Target, the glutathione-dependent formaldehyde-activating enzyme of Legionella israelensis: MSSPIDGQCLCKKVQYKLHAEPKAVGCCYCKSCQIKSGSDHIVYLAFEHDAVTLEGEIKWYTSIGDSGLLKQHGFCPECGANLFAKPEHWSHLLIVYAGSLIDSSNYAPKTNLCVKDAPKWSCMNESLISFEGNPG

Starting nanobody: QVQLVESGGGLVQAGGSLRLSCAASGFTSNINLMAWYRQAPGKEREWVAAIIVLIDLTKYADSVKGRFTISRDNAKNTVYLQMNSLKPEDTAVYYCYVATTNDYWGQGTQVTVSA

Co-folded model of the target and the binder:
């Protein structure tokens, strides 16, 4: 790459560059995000697909959401880091998980999504507006 | 220069309606969230209604559900709050809030509901 990378997996074999600002930044407390992170939530960034350049071998797992639409989950097959999602409902978007950013200092989540699923032990930022679910 | 200009406040009798507007200009970053907050005298500021711009997902405080409606005009970067069936307890300064990578607040517009 001719410029510094913006994010990577744990083993650094998967890397990406960001060419635009995200469309949204938030926290998702849905059960799927809990399982993928091993935590109560994931902080996500939503990008247009063409705003992100991906490098390295990425493995994709496909699930069927409650709506019957597909969702692809991107992870590094070497180290297992969960990095991306591609929801069919918003097929033009690539979801990037904030924990993989090398420098995340310019981003802050603005919403909490799927708070109905949050465990009682969650340490949720109550200053953010909370939404029970999401449409996809 | 980012600017948030609120309008539409005023004095109204209980049971009446008002429509608040917030015109947002000067933004160079994507708008993540648009919302209305309010602050009654001697109370903490509280959110009233919000919309996530990317997915058009709305949420309302329990005290206003069924009476207030948040909407936006993407072409004008304007967010609205339609307030129906107003009650004296809705009396407050109403603030427009816009979130990008930063947080932006309007100066507020007074809504007074007389019994």
């Amino acid at each position: 790459m001719s410029s510094p990378i913006d994010g990577q997996c744990l083993c650094k074999k998967v890397q990406y560059k960001l060419h635009a600002e995200p469309k949204a930044v938030g926290c998702c407390y849905c059960k799927s995000c809990q399982i993928k992170s091993g935590s109560d939530h994931i902080v996500y960034l939503a990008f247009e697909h063409d705003a992100v350049t991906l490098e390295g071998e990425i493995k994709w797992y496909t699930s069927i959401g409650d709506s019957g639409l597909l969702k692809q989950h991107g992870f590094c097959p070497e180290c297992g880091a969960n990095l991306f999602a591609k929801p069919e409902h918003w097929s033009h978007l690539l979801i990037v998980y904030a924990g993989s950013l090398i420098d995340s200092s310019n981003y802050a989540p603005k919403t909490n999504l799927c708070v109905k699923d949050a465990p009682k032990w969650s340490c949720m930022n109550e200053s953010l507006i909370s939404f029970e679910g999401n449409p996809g | 220069q980012v600017q948030l200009v609120e309008s539409g406040g005023g004095l109204v009798q209980a049971g009446g309606s008002l429509r608040l507007s917030c015109a947002a200009s000067g933004f160079t970053s994507n708008i993540n969230l648009m919302a209305w907050y309010r602050q009654a005298p001697g109370k903490e500021r509280e959110w009233v209604a919000a919309i996530i711009v990317l997915i058009d997902l709305t949420k309302y405080a329990d005290s206003v559900k069924g009476r207030f409606t948040i909407s936006r005009d993407n072409a004008k970067n304007t967010v609205y709050l339609q307030m129906n069936s107003l009650k004296p307890e809705d009396t407050a300064v109403y603030y427009c809030y816009v979130a990008t990578t930063n947080d932006y607040w309007g100066q507020g517009t007074q809504v007074t509901v007389s019994a």

The site combines strand residues of the target (K23, A24, V25, L93 and T111) with loop residues (E21, P22, W90, K110, I129, S130, F131 and P135). The binder's CDR1 lies along target residues 21–25, its CDR2 covers a largely nonpolar surface, framework W47 meets target I129, and CDR3 reaches target K110. Numbering is sequential along each chain and follows no antibody scheme. All structures and the effects of all sequence changes are inferred from computational predictions, and none is measured. Replacements are always in the binder, and each mutant is compared with the parent sequence, the best design up to that point.

The first mutant is N30D/N102Q. In CDR1, N30 hydrogen bonds to the backbone of target E21 and P22 and rests against K23, while N102 in CDR3 only grazes target K110. Predicted affinity is lower, and the parent is kept. The mutant cannot be placed reliably on the target. A carboxylate may be unwelcome so close to E21, although the two replacements cannot be separated.

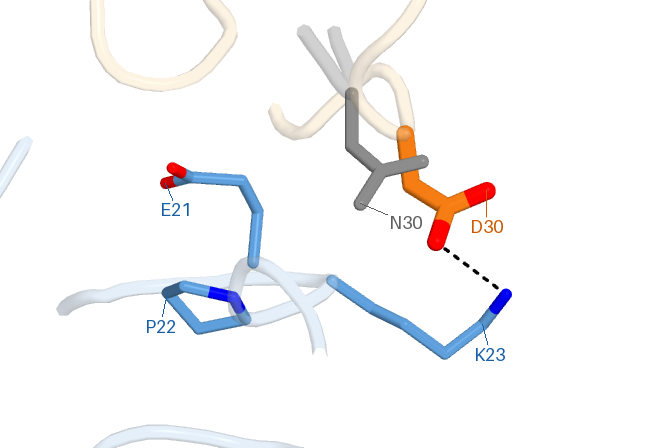
N30D beside target E21, P22 and K23, with the old side chain in gray, the new one in orange and target residues in blue. Only one of the repeated predictions is pictured each time, with dashes for its possible hydrogen bonds; the text goes by what most predictions agree on, which may be fewer bonds.

N32H alters a CDR1 residue that contacts target A24 and K110 and hydrogen bonds to the backbone of V25. The replacement is predicted to be advantageous, and this mutant becomes the parent sequence. H32 hydrogen bonds to the backbone of target P22 instead and lies along K23, A24 and V25. The imidazole probably suits this strand because it offers a flat packing surface while remaining able to bond to exposed backbone.

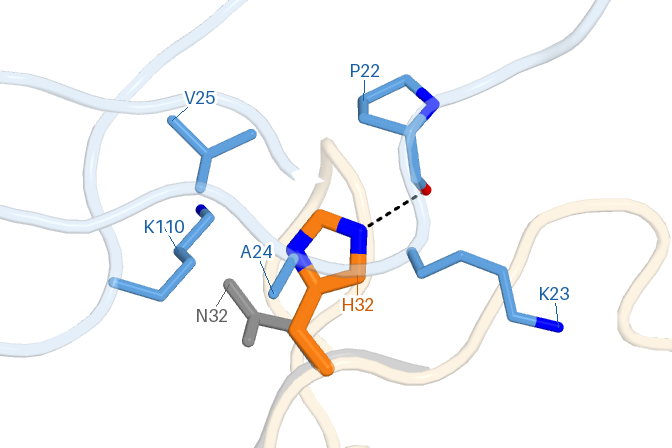
N32H with target P22, K23, A24, V25 and K110.

I52F/L54G changes CDR2, where I52 sits against target T111 and F131, and L54 against K23 and L93. Predicted affinity is much lower, and neither replacement is retained. No dependable binding mode emerges. Glycine removes the leucine's nonpolar surface and makes the loop more flexible, which could explain the loss, but a contribution from the larger F52 cannot be excluded.

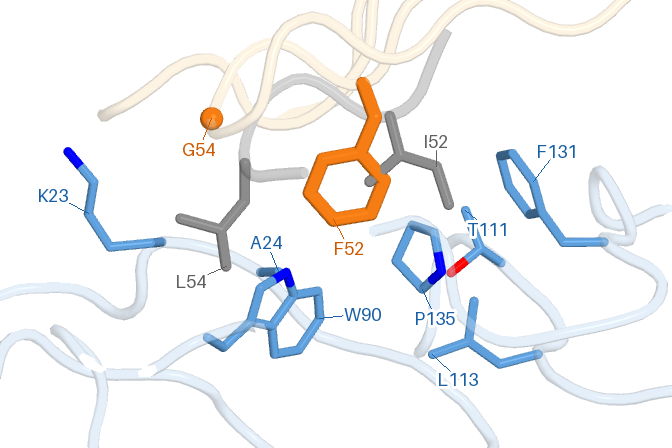
I52F/L54G with target K23, A24, W90, T111 and F131.

L57A shortens a CDR2 side chain that spans target F131 and P135. This is predicted to be damaging, so leucine stays. A57 still touches P135 but no longer reaches F131. Because the replacement is made alone, it suggests that covering this aromatic ring is worthwhile and that a methyl group is too short to do so.

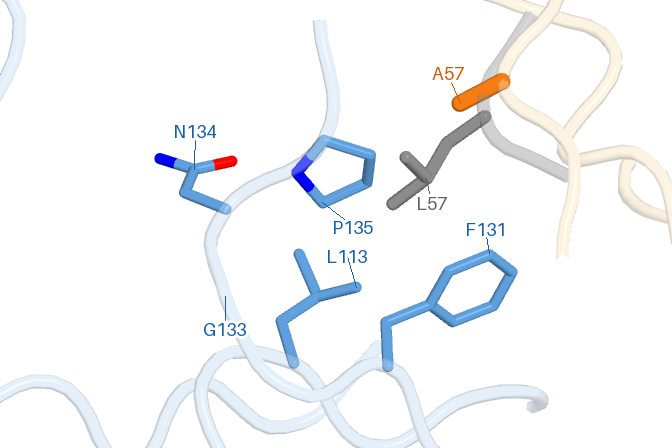
L57A with target F131, N134 and P135.

In N30R/A99S, the first position again gives up an asparagine bonded to the backbone of target E21 and P22, and the second a CDR3 alanine that contacts target K110. Predicted affinity falls sharply, leaving the parent unchanged. The modelled complex is too uncertain for contacts to be read. Arginine would put a long cation near target K23, and serine a hydroxyl in place of a nonpolar contact, so either could be responsible.

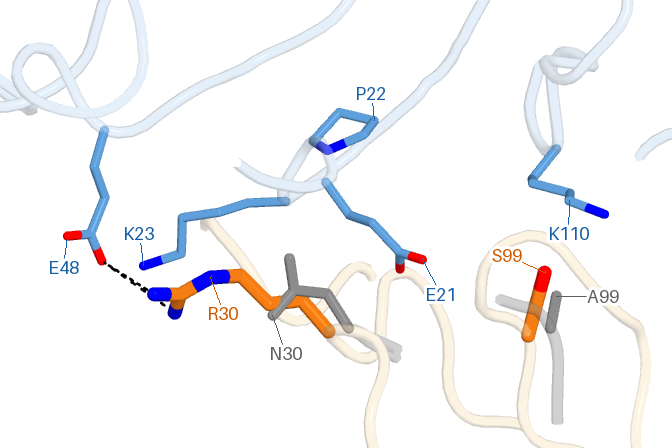
N30R/A99S with target E21, P22, K23 and K110.

I55M/A99P replaces the CDR2 isoleucine that lies against target W90 and P135, together with the alanine beside target K110. The pair is predicted to be severely damaging and is dropped. Its position on the target is unresolved. Methionine is more flexible than isoleucine and may fill the space less firmly, while proline could distort the start of CDR3.

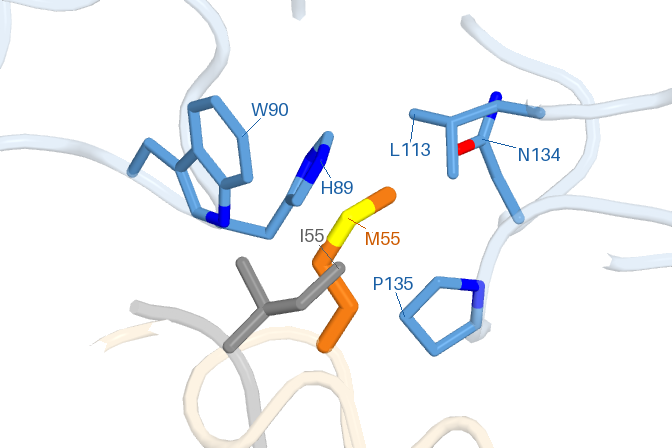
I55M with target H89, W90 and P135.

N30T/L54Y combines a change at the asparagine next to target E21, P22 and K23 with one at the leucine on target K23 and L93. Here predicted affinity is far lower, and the parent stands. T30 keeps only the K23 contact, and Y54 touches the same residues as leucine. Binder Y37 gains target I129, but I52 loses T111, L57 loses F131, and K59 loses its hydrogen bond to the S130 backbone. These losses across CDR2 suggest that the loop is displaced, possibly by the bulky tyrosine.

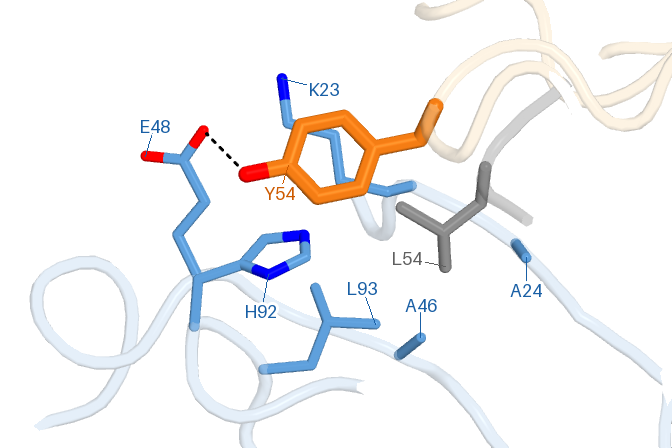
L54Y with target K23, A24, H92 and L93.

N30P/I52L removes the same asparagine, with its bonds to the target backbone, and exchanges the isoleucine on target T111 and F131 for its isomer. Predicted affinity is higher, and both replacements enter the parent sequence. P30 contacts only target K23, and L52 only F131. Elsewhere, binder Y37 meets target I129, and the backbone of binder T101 hydrogen bonds to K110. The hydrogen bonds of N30 therefore appear dispensable. Proline may stiffen CDR1 in a useful shape, but the gain belongs to the pair.

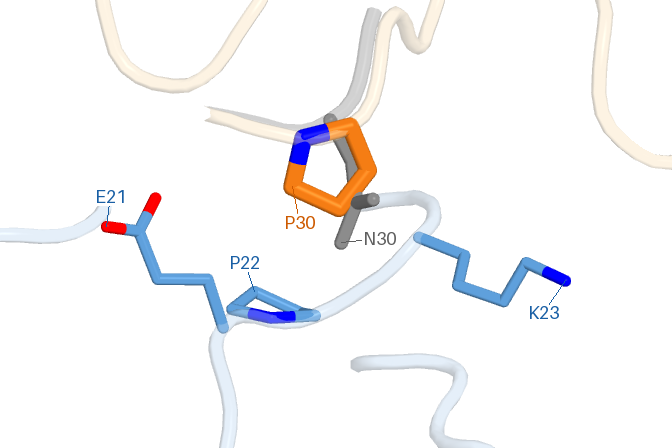
N30P with target E21, P22 and K23.

S29P/L52F alters the CDR1 serine that hydrogen bonds to target E21 and the leucine now resting on target F131. The combination is predicted to be tolerated, with essentially no change, and the parent is kept. P29 touches E21 without the hydrogen bond, while F52 spreads across target A24, T111, L113 and F131. Binder L57 also gains P135, and T101 gains Y107. An aromatic ring evidently fits at 52 in the model, and its wider packing may offset the lost bond.

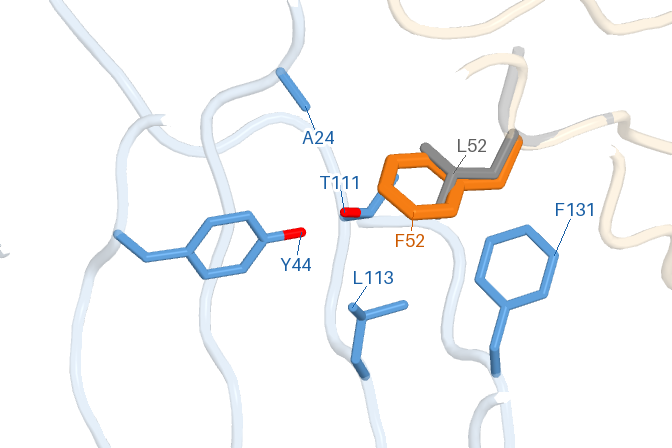
L52F with target A24, T111, L113 and F131.

L52V/T100Y changes the leucine on target F131 and a CDR3 threonine at the very edge of contact with target K110. A large drop in predicted affinity follows, and the mutant is set aside. No credible arrangement of the complex is found. Valine may be too short to cover F131, or tyrosine may crowd CDR3.

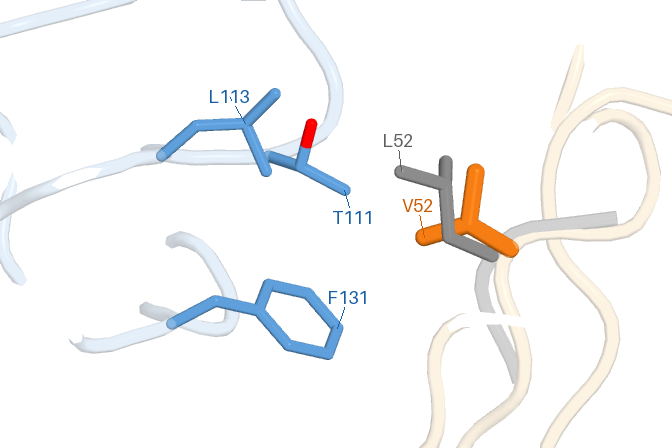
L52V with target T111, L113 and F131.

I55S/T101G replaces the isoleucine against target W90 and P135 and the CDR3 threonine whose backbone bonds to target K110. This is predicted to be strongly damaging, and neither change is carried forward. S55 remains near both partners, but G101 only brushes K110. Binder L54 exchanges target K23 for W90, and K59 no longer rests against S130. Serine offers the target's rings little nonpolar surface, and glycine may loosen CDR3, so both are plausible causes.

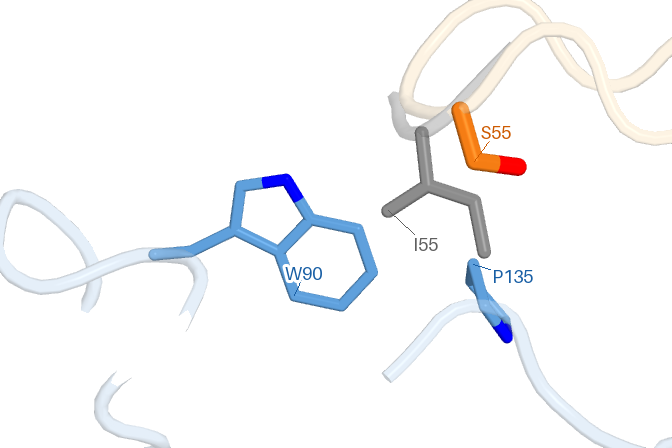
I55S with target W90 and P135.

A99V/T101S concerns two CDR3 residues at target K110, the alanine that contacts it and the threonine that bonds to it through the backbone. Predicted affinity is lower than that of the parent, which is retained. V99 and S101 preserve these interactions, and binder L33 gains target I129, but the salt bridge between binder D103 and K110 is lost. Small changes in side-chain volume may be enough to move the loop and separate the charges.

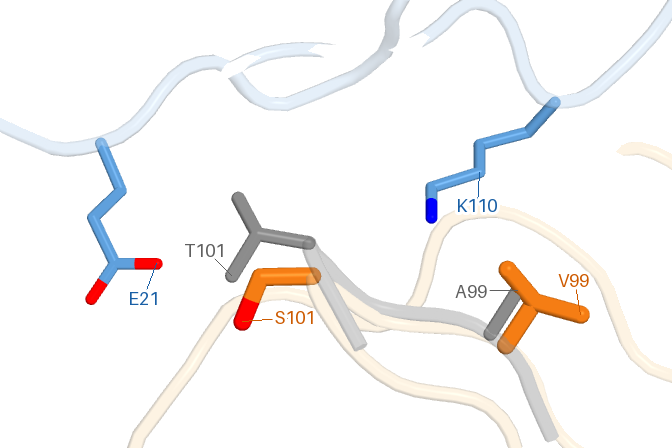
A99V/T101S with target E21 and K110.

L57F/T101S enlarges the leucine on target F131 and again trims the threonine bonded to target K110. The mutant is predicted to be damaging and is not adopted. F57 contacts both F131 and P135, binder H32 gains target V25, and L33 gains I129, yet S101 loses the hydrogen bond and only skims E21 and K110. Serine at 101 is common to this mutant and the preceding one, which casts suspicion on it without clearing F57.

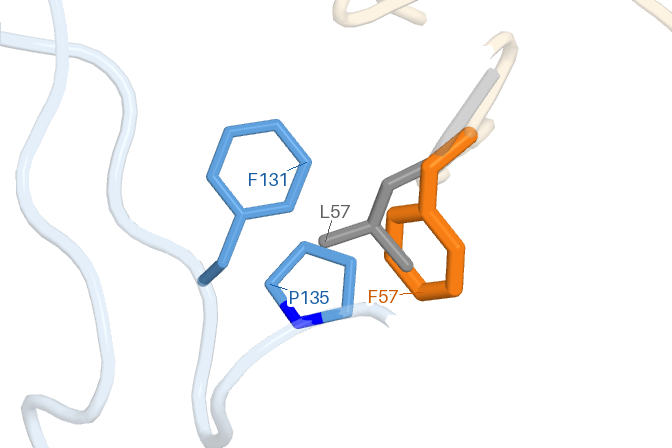
L57F with target F131 and P135.

L33Q/L52F replaces a CDR1 leucine that contacts target T111 and the CDR2 leucine on target F131. Together they are predicted to be advantageous and form the new parent sequence. Q33 hydrogen bonds to the backbone of target K110, and F52 covers T111, I129 and F131. Binder H32 and T101 gain target P22, and K59 shifts its packing from S130 to I129, which Y37 and A50 no longer touch. The replacements may be complementary, with glutamine satisfying a backbone polar group while phenylalanine takes over the packing on T111.

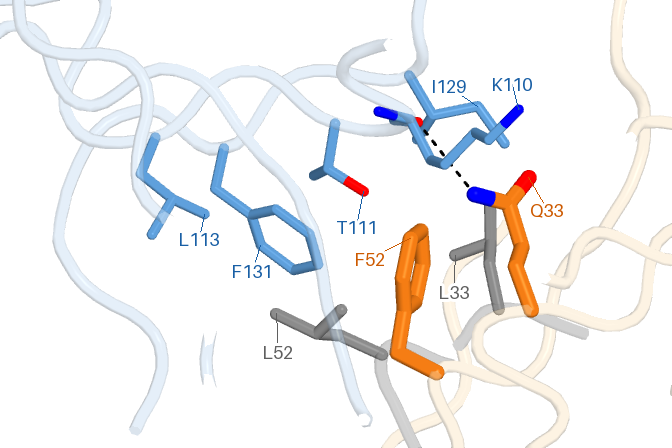
L33Q/L52F with target K110, T111, I129 and F131.

S29N/F52K changes the serine bonded to target E21 and the phenylalanine lying on target T111, I129 and F131. Predicted affinity is greatly reduced, so the parent remains. The prediction does not settle on a trustworthy complex. Placing a charge on this mostly nonpolar patch, close to target K110, is the likelier cause, although N29 is not tested alone.

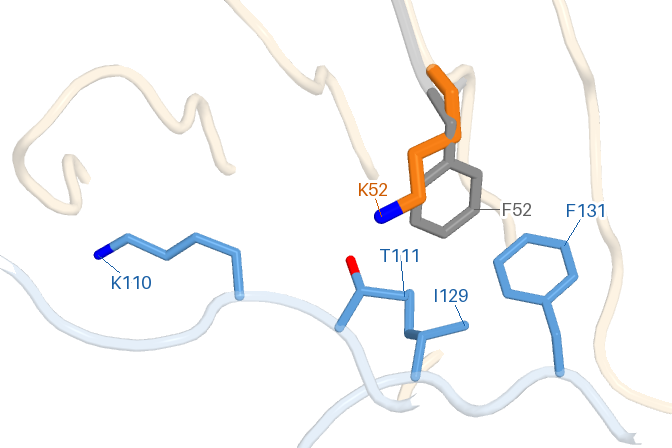
F52K, laid onto the parent's pose, with target K110, T111, I129 and F131.

L54F enlarges the CDR2 leucine that contacts target K23 and L93. For this single replacement predicted affinity is lower, and leucine is kept. F54 retains both contacts and adds target H92, but binder H32 loses P22. The ring may disturb the seating of neighboring CDR1. Together with the glycine and tyrosine mutants, this suggests that a medium-sized aliphatic side chain fits best here.

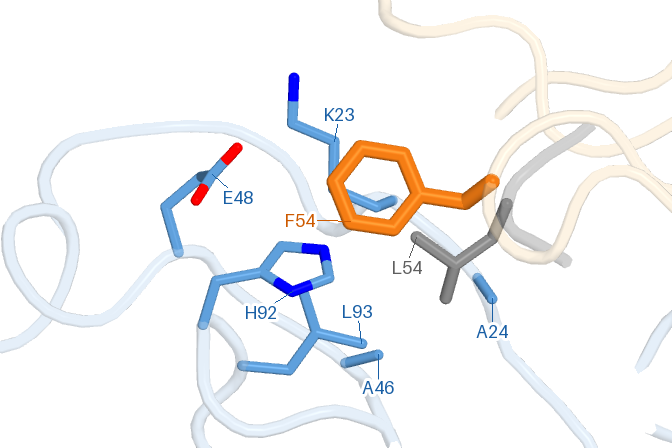
L54F with target K23, A24, H92 and L93.

The best design overall carries N30P/N32H/L33Q/I52F. Its predicted affinity is much higher than that of the starting nanobody, and its interface is modelled with confidence.

Final sequence: QVQLVESGGGLVQAGGSLRLSCAASGFTSPIHQMAWYRQAPGKEREWVAAIFVLIDLTKYADSVKGRFTISRDNAKNTVYLQMNSLKPEDTAVYYCYVATTNDYWGQGTQVTVSA

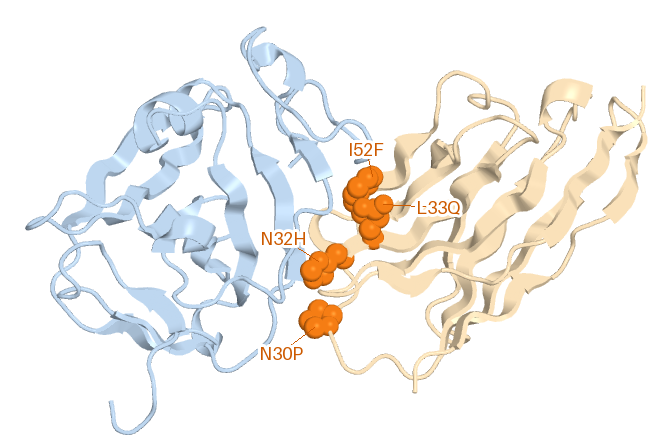
The whole final complex, with the target in pale blue, the binder in pale orange and side chains that differ from the start as orange spheres.

For this target, the predictions favor a CDR1 that bonds to exposed backbone. Histidine at binder position 32, the only gain traced to a single replacement, bonds to target P22 and lines K23 and A24. Glutamine at 33, introduced with F52, bonds to target K110. Serine at 29 bonds to target E21, and proline is accommodated at 30, whereas mutants with aspartate, arginine or threonine there fare worse.

In CDR2 the predictions favor nonpolar side chains of matched size: phenylalanine at 52 over target T111, I129 and F131, leucine at 54 on K23 and L93, isoleucine at 55 on W90 and P135, and leucine at 57 on F131. Binder W47 and K59 complete the cover of target I129, and K59 bonds to the S130 backbone. In CDR3 they favor keeping A99 and T101, along with the salt bridge from D103 to target K110.

The clearest replacements to avoid are alanine at 57 and phenylalanine at 54, each predicted to be damaging alone. Lysine or valine at 52, glycine or tyrosine at 54, methionine or serine at 55, and changes at 99–101 also appear unfavorable, although that evidence comes only from paired replacements.